Engineer: The target is a DUF3572 domain-containing protein from Alphaproteobacteria.

Target sequence: MNMKKQMDRDQAELLAISGLQFIAGDHEQLARFLALSGVAPSDLRDSAGSADFLSGVLDFFLGNEATLLAFTASAGCDPSEVMTARNLLSRSQHE

Starting minibinder: SDERIEIGVRYLRSFLNPDIPEFIAFAAFVNIQRIPGIEEHPEFIALRERHKEFTRARIEELAETGDDPEALEGARELLELVS

Structure prediction before any mutation:
């Protein structure tokens, strides 16, 4: 089934969480994510629950083409969907 | 939402792993626990207890070795979240 679906914020969040799983399961990517994130454990509670954290996970992929291609191949999605998700997570969403 | 709950539960189960840094598990929990309806899901409730036990054991190990204070702090933050 090949239906065009408009990505919404919930789907963007799920994509970011799948990115987190990809990072956690790949030792090289995990080391790079930790080196780039700069998030101290003491700040994690406040930062990890924010929309900025999930968009930062997607930024990690968008900042390195090889990593982006590896993630999207694993996730079965198009690399452009990661940018779309990133933009959705950056926007203020009305309730 | 049942689909999102199943995905979230699958991710939390995969994070019961000593090779996963505590801040990664924390980030996953903090975001997944917000999925509507998941807090009432029996498997999520069970996984939360499993993570609590796992993290307590990890804190004891990290405190005994004393060679990774950031991991210890992250584990304490995770325990507070899941408690």
């Amino acid at each position: 089934m090949n239906m065009k679906k408009q990505m919404d914020r919930d789907q963007a969040e799920l994509l970011a969480i799948s990115g987190l799983q990809f990072i956690a399961g790949d030792h090289e990517q995990l080391a790079r994510f930790l080196a780039l994130s700069g998030v101290a454990p003491s700040d994690l509670r406040d930062s990890a629950g924010s929309a900025d954290f999930l968009s930062g996970v997607l930024d990690f992929f968008l900042g390195n083409e090889a990593t982006l291609l590896a993630f999207t191949a694993s996730a079965g999605c198009d690399p452009s969907e990661v940018m779309t998700a990133r933009n959705l997570l950056s926007r203020s969403q009305h309730e | 939402s049942d689909e999102r709950i199943e995905i979230g539960v699958r991710y939390l189960r995969s994070f019961l792993n000593p090779d996963i840094p505590e801040f990664i598990a924390f980030a996953a929990f903090v975001n997944i626990q917000r999925i509507p309806g998941i807090e009432e899901h029996p498997e999520f409730i069970a996984l939360r207890e499993r993570h609590k036990e796992f993290t307590r054991a990890r804190i004891e190990e990290l405190a005994e070795t004393g060679d990774d204070p950031e991991a210890l702090e992250g584990a304490r933050e995770l325990l507070e979240l899941v408690s």

Analyst: All structures and binding outcomes here are computed predictions, not measurements.

Engineer: What does Y11T+I20F+P21W do? The binder's Tyr11, in helix 1, rests on target Ile17, Ser18 and Gln21, while its loop residues Ile20 and Pro21 meet target Ala24 and Leu30, respectively.

Analyst: The candidate comes out about level in the prediction, so the start remains the baseline. The threonine only grazes the target and the phenylalanine finds no lasting contact, but the tryptophan covers target Leu30 and Leu34. Gains and losses may cancel.

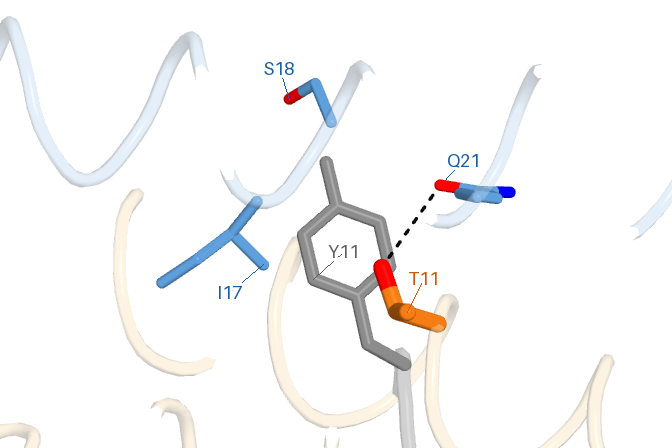
Y11T beside target Ile17, Ser18 and Gln21, with the old side chain gray, the new one orange and target residues blue. These views use one predicted model apiece and draw its polar contacts as dashes; the discussion ignores those that don't recur across predictions.

Engineer: And P21Y+A28I? Binder Pro21 sits on target Leu30, and Ala28, in helix 2, brushes target Leu20.

Analyst: That comes out behind in the prediction, with no reliable placement on the target. An aromatic at 21 is tolerated in the previous candidate, so crowding by the isoleucine is a plausible, unproven cause.

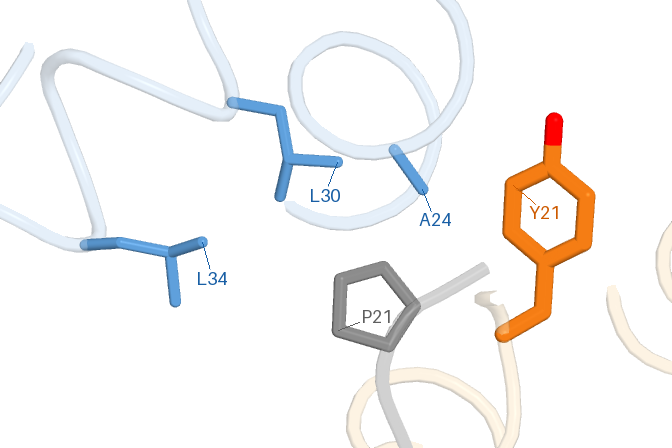
P21Y overlaid on the baseline pose, near target Ala24, Leu30 and Leu34.

Engineer: What about I20V+E70Y? Binder Ile20 touches target Ala24, and Glu70, in helix 4, touches target Pro41.

Analyst: The prediction is essentially unchanged, and the baseline stays. The valine still reaches target Ala24, and the tyrosine lies against target Ala40 and Pro41. That extra contact brings no evident benefit.

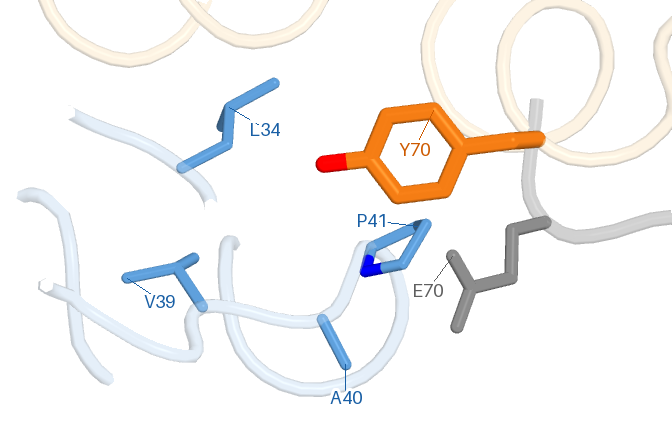
E70Y with target Leu34, Val39, Ala40 and Pro41.

Engineer: Take S14T+I24F. Binder Ser14, in helix 1, skims target Gln21, and Ile24, in helix 2, sits among target Leu20, Leu30 and Phe33.

Analyst: This pair comes out ahead in the prediction and becomes the baseline. Binder Phe24 keeps those partners and adds target Ile23 and Ala24, while Thr14 settles against target Gln21. The ring probably fills the hydrophobic pocket more completely, though either swap could contribute.

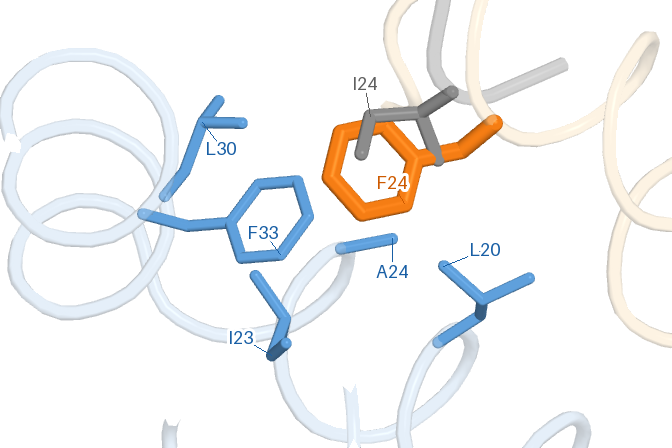
I24F among target Leu20, Ile23, Ala24, Leu30 and Phe33.

Engineer: How does Y11E+R34Y+E70K+E77R fare? Binder Tyr11 lies on target Ile17 and Ser18, and the loop's Arg34 hydrogen-bonds to target Gly49's backbone. In helix 4, Glu70 touches target Pro41 and Glu77 forms a salt bridge with target Arg45.

Analyst: It falls far behind in the prediction, without a dependable pose. An arginine at 77 could repel target Arg45, and a glutamate is a poor partner for target Ile17, but the four swaps cannot be separated.

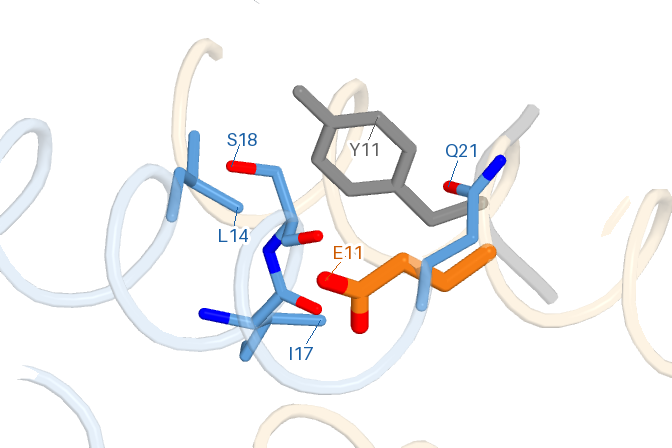
Y11E overlaid on the baseline pose, near target Leu14, Ile17, Ser18 and Gln21.

Engineer: Consider R10S+N31G+H51F. Binder Asn31, in helix 2, contacts target Ile17 and Leu54 and hydrogen-bonds to target Ala48's backbone. Binder Arg10 and His51 have no stable partners.

Analyst: The prediction puts it ahead, and all three carry forward. Binder Gly31 just grazes target Glu13 and Ile17, while Ser10 and Phe51 make no lasting contact. The pose shifts, bringing binder Phe15 onto target Ile17 and binder Glu80 into a salt bridge with target Arg45. Removing the asparagine side chain may allow that reseating.

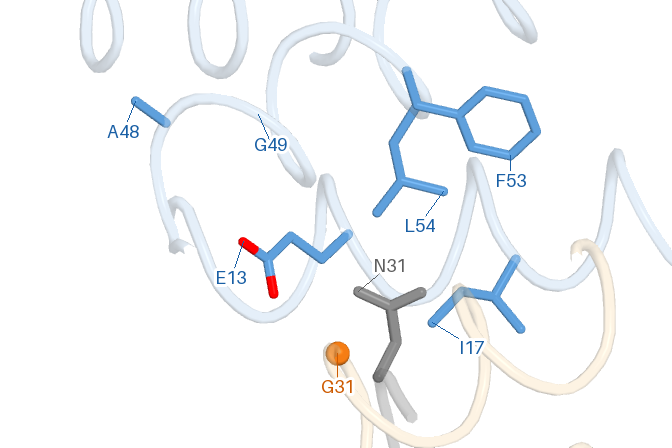
N31G with target Glu13, Ile17, Ala48, Gly49, Phe53 and Leu54.

Engineer: What happens with R34F+E77K? Binder Arg34 now pairs with target Glu13, close to the like-charged target Arg9. Binder Glu77 makes a backbone hydrogen bond with target Arg45.

Analyst: It comes out far behind, and the prediction cannot place it convincingly. Phenylalanine cannot form the salt bridge, and lysine brings positive charge toward target Arg45. Either could be costly.

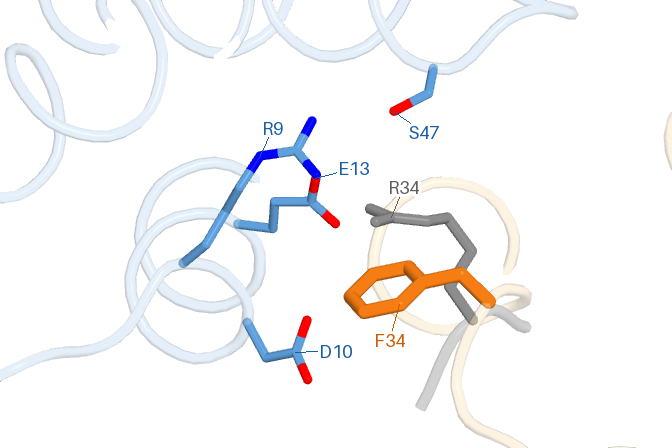
R34F overlaid on the baseline pose, near target Arg9, Asp10, Glu13 and Ser47.

Engineer: And F24L+F26A? Binder Phe24 occupies the pocket around target Leu20, Ile23 and Phe33, while Phe26, also in helix 2, leans on target Leu44 and Arg45.

Analyst: Together they land far behind in the prediction. The leucine reaches only target Leu20, Leu30 and Leu34, and the alanine loses touch. Reduced hydrophobic burial is the likely cost.

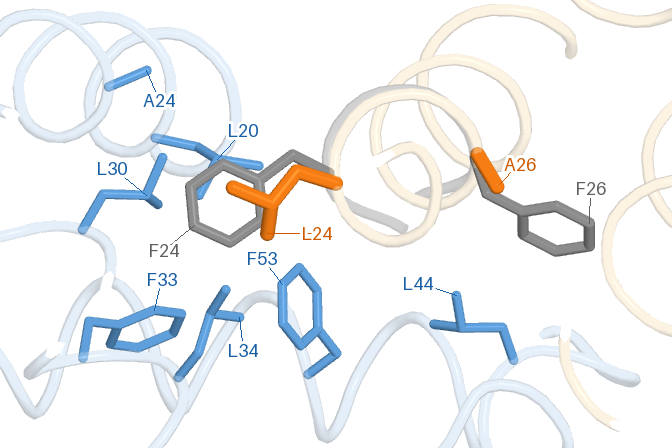
F24L and F26A with target Leu20, Leu30, Phe33, Leu44 and Phe53.

Engineer: How about F26Q+V30R? Binder Phe26 has those same partners, and Val30, a turn along, lightly touches target Leu44 and Ser50.

Analyst: This candidate comes out ahead in the prediction and is the new baseline. Binder Gln26 makes only glancing contact, but Arg30 hydrogen-bonds to the backbone of target Arg45 and Ala48. Exposed carbonyls there plausibly suit a long hydrogen-bond donor. Since the ring at 26 is dispensable here, the previous loss may owe more to F24L.

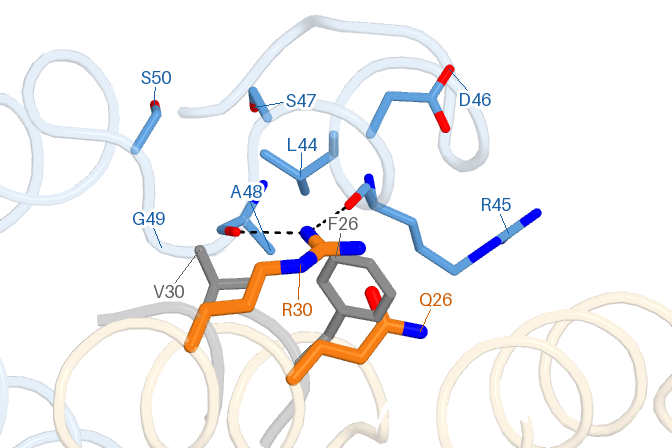
V30R and F26Q along target Leu44 through Ser50.

Engineer: What of F15Y+P21D+F24Y+E77D? Binder Phe15, in helix 1, contacts target Leu20 and Gln21, Pro21 meets target Leu30, and Phe24 fills its pocket. Binder Glu77 pairs with target Arg45, near target Asp46.

Analyst: The prediction leaves it far behind, with no trustworthy pose. Two hydroxyls and a carboxylate arrive at largely nonpolar surfaces, where shedding water would probably go unrewarded. No single swap can be blamed.

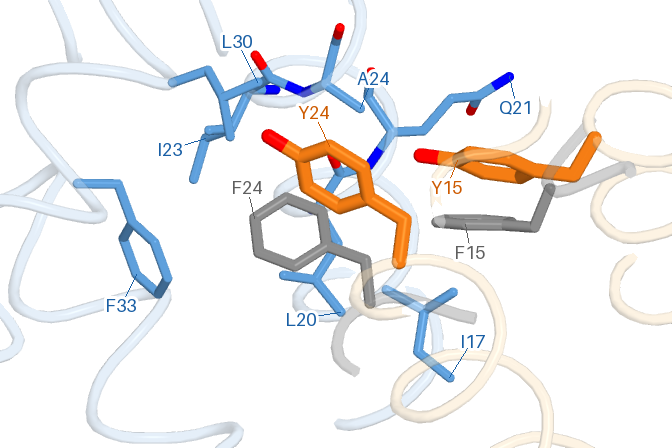
F24Y and F15Y overlaid on the baseline pose, near target Leu20, Gln21, Ile23, Leu30 and Phe33.

Engineer: Take F15L+R58M+D67E. Binder Phe15 rests on target Leu20 and Gln21, while Arg58, in helix 3, and the loop's Asp67 have no regular target contact.

Analyst: It comes out far behind in the prediction, its placement uncertain. Only F15L alters a direct contact, so the smaller side chain may fit poorly in this setting.

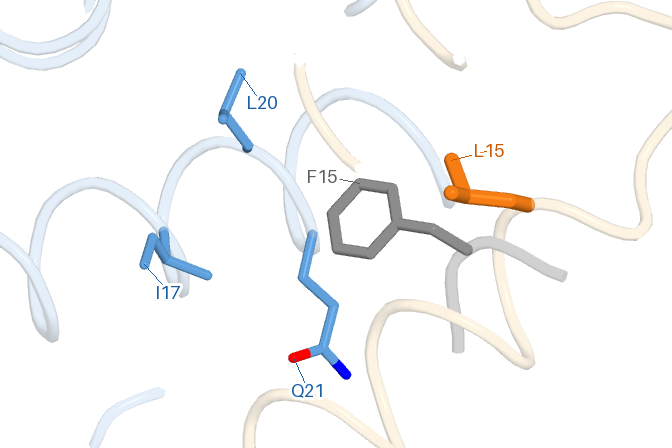
F15L with target Ile17, Leu20 and Gln21.

Engineer: And F15L+T55I? Binder Phe15 has the same partners, and Thr55, in helix 3, has none.

Analyst: Again the prediction puts it far behind, with no settled pose. The shared F15L looks the likelier cause, although it never appears alone.

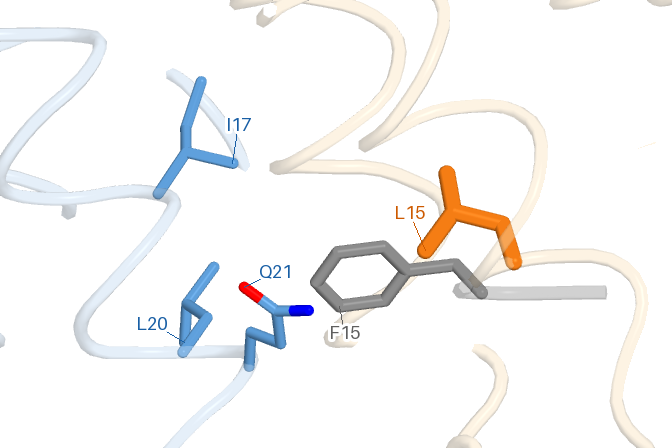
F15L overlaid on the baseline pose, near target Ile17, Leu20 and Gln21.

Engineer: What about Y11A+F15L+T55I+R58M? Binder Tyr11 covers target Leu14, Ile17 and Ser18, Phe15 touches target Leu20 and Gln21, and Thr55 and Arg58 stay off the interface.

Analyst: This combination comes out ahead in the prediction, and all four join the baseline. Binder Leu15 contacts target Leu20, while Ala11 touches target Gln21 and Ser10 gains hydrogen bonds to it. Binder Ile55 and Met58 remain unengaged. Y11A is the one swap missing from both previous candidates, so removing the tyrosine may let helix 1 settle in a way that suits leucine.

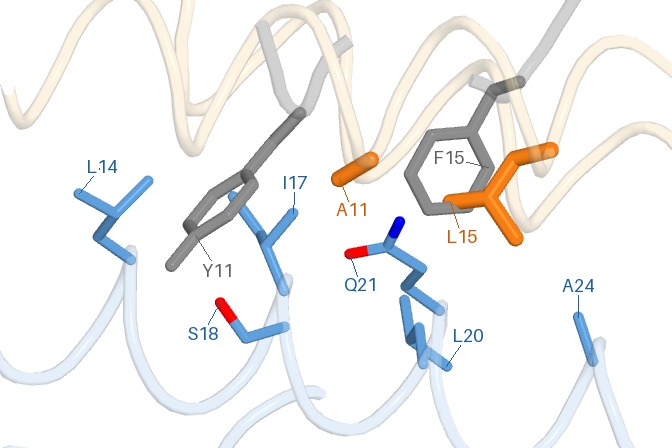
Y11A and F15L with target Leu14, Ile17, Ser18, Leu20, Gln21 and Ala24.

Engineer: How does F29Y+A46E do? Neither binder Phe29, in helix 2, nor Ala46, in helix 3, holds a target contact.

Analyst: It drops far behind in the prediction. The new residues make none either, yet binder Arg4 loses its salt bridge to target Asp8, and binder Ser10 its bonds to target Gln21. Disturbed packing within the binder is possible, but the contacts leave the cause open.

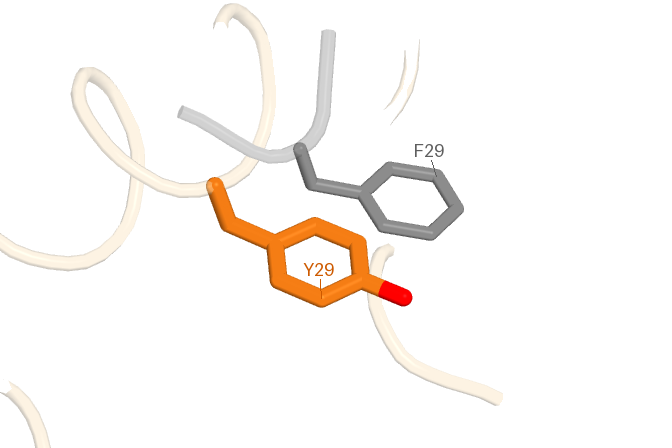
F29Y, with no target residue close enough to draw.

Engineer: Consider A28L+G74Y. Binder Ala28 grazes target Ile17, and Gly74, in helix 4, grazes target Arg45.

Analyst: The pair comes out far behind in the prediction. The leucine reaches target Leu20 and the tyrosine target Arg45, but binder Leu15 leaves target Leu20, binder Phe23 leaves target Phe53, and the Asp8 salt bridge goes. Added bulk seems to displace existing contacts, consistent with the earlier candidate carrying A28I.

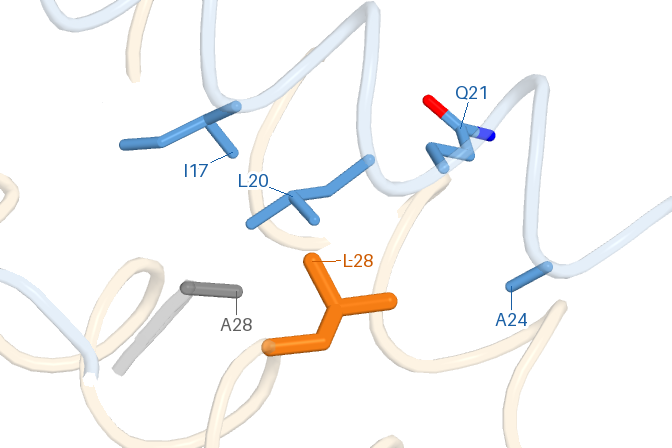
A28L with target Ile17, Leu20, Gln21 and Ala24.

Engineer: And E6R+V9L+F29Y? Binder Glu6 and Val9, in helix 1, lack steady target partners, as does Phe29.

Analyst: In the prediction, it finishes far behind. The replacements gain no partners, while binder Arg4, Ser10 and Thr14 lose polar bonds to target Asp8 and Gln21. F29Y recurs, but any effect is presumably indirect.

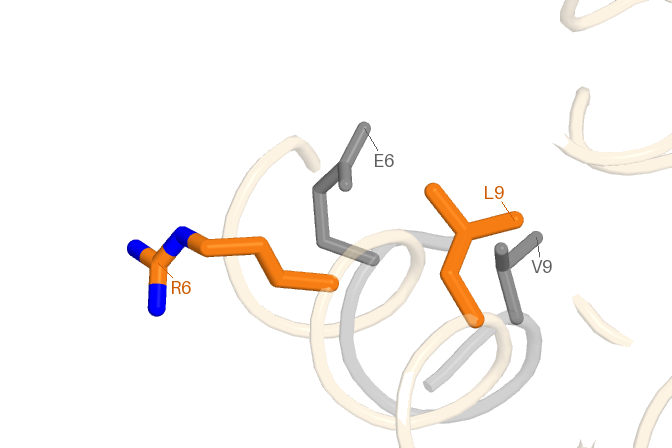
E6R and V9L, with no target residue close enough to draw.

Engineer: What does V9L+I38L+D67E give? Binder Val9 and the loop residues Ile38 and Asp67 all lack lasting target contact.

Analyst: These conservative swaps come out far behind in the prediction. None engages the target, and binder Arg4 and Ser10 again lose their bonds, although binder Phe23 gains target Pro41 and Arg45. V9L might nudge helix 1, but the contacts don't establish that.

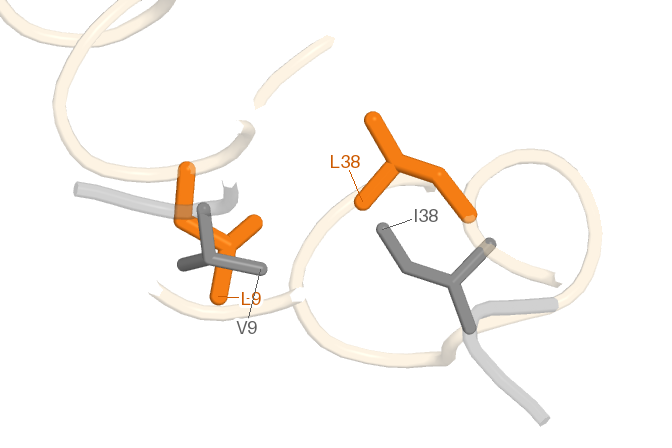
V9L and I38L, with no target residue close enough to draw.

Engineer: How about R4H+I20E+A28K+A71I? Binder Arg4, in helix 1, pairs with target Asp8 and lies along target Gln11 and Leu14. Binder Ile20 touches target Ala24, Ala28 brushes target Ile17, and Ala71, in helix 4, brushes target Arg45.

Analyst: It ends up far behind in the prediction, with no credible pose. The shorter, mostly neutral histidine probably forfeits the salt bridge, while two new charges face nonpolar surface. Their shares are unknown.

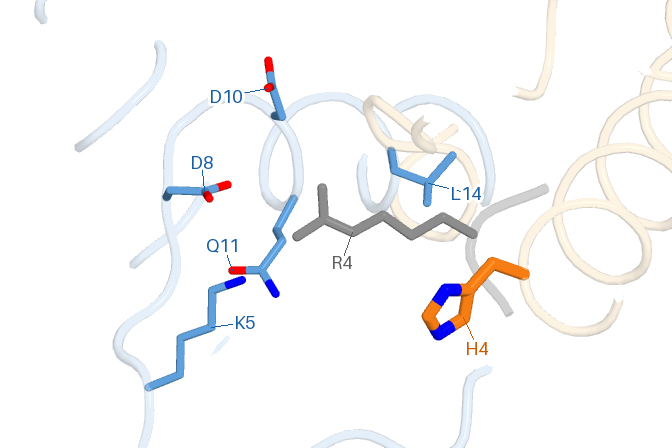
R4H overlaid on the baseline pose, near target Lys5, Asp8, Asp10, Gln11 and Leu14.

Engineer: Which design is best overall?

Analyst: The one carrying S14T+I24F, R10S+N31G+H51F, F26Q+V30R and Y11A+F15L+T55I+R58M. It comes out far ahead of the start in the prediction, with a confidently modelled interface.

Final sequence: SDERIEIGVSALRTLLNPDIPEFFAQAAFRGIQRIPGIEEHPEFIALRERFKEFIRAMIEELAETGDDPEALEGARELLELVS

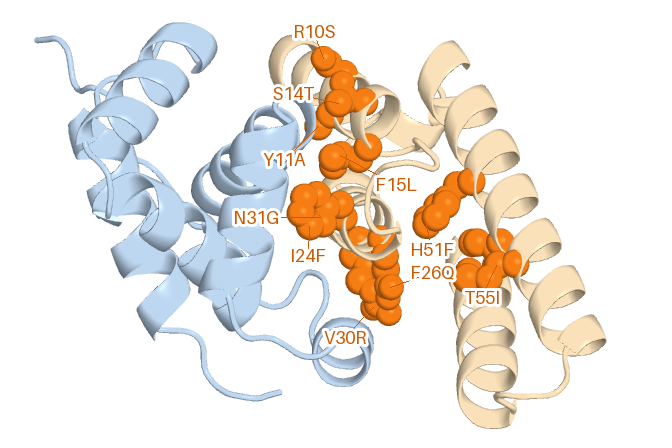
The final complex, with the target pale blue, the binder pale orange and side chains that differ from the start as orange spheres.

Engineer: So what does this target want from a binder?

Analyst: The predictions favor a hydrophobic center, with binder Phe24 in the pocket of target Leu20, Ile23, Ala24, Leu30 and Phe33, and binder Phe23 on target Leu44 and Phe53. Nonpolar binder residues at 15, 20 and 21 surround it, with leucine at 15 favored only in the combination containing Ala11.

Around that center, they favor small polar binder residues at 10 and 14 for target Gln21, and arginines at 4 and 34 for target Asp8 and Glu13. Binder Gln26 and Ala27 rest on target Ala48. Binder Arg30 arrives with a gain, though its backbone bonds are not among the final model's main contacts.

Candidates fare worse in the predictions when they enlarge binder position 28, shrink Phe24, put polar groups against the hydrophobic patch, or trade Glu77 for a positive charge near target Arg45. These lessons all come from combined swaps. The predictions also favor leaving binder Val9 and Phe29 alone, even though neither holds a target contact.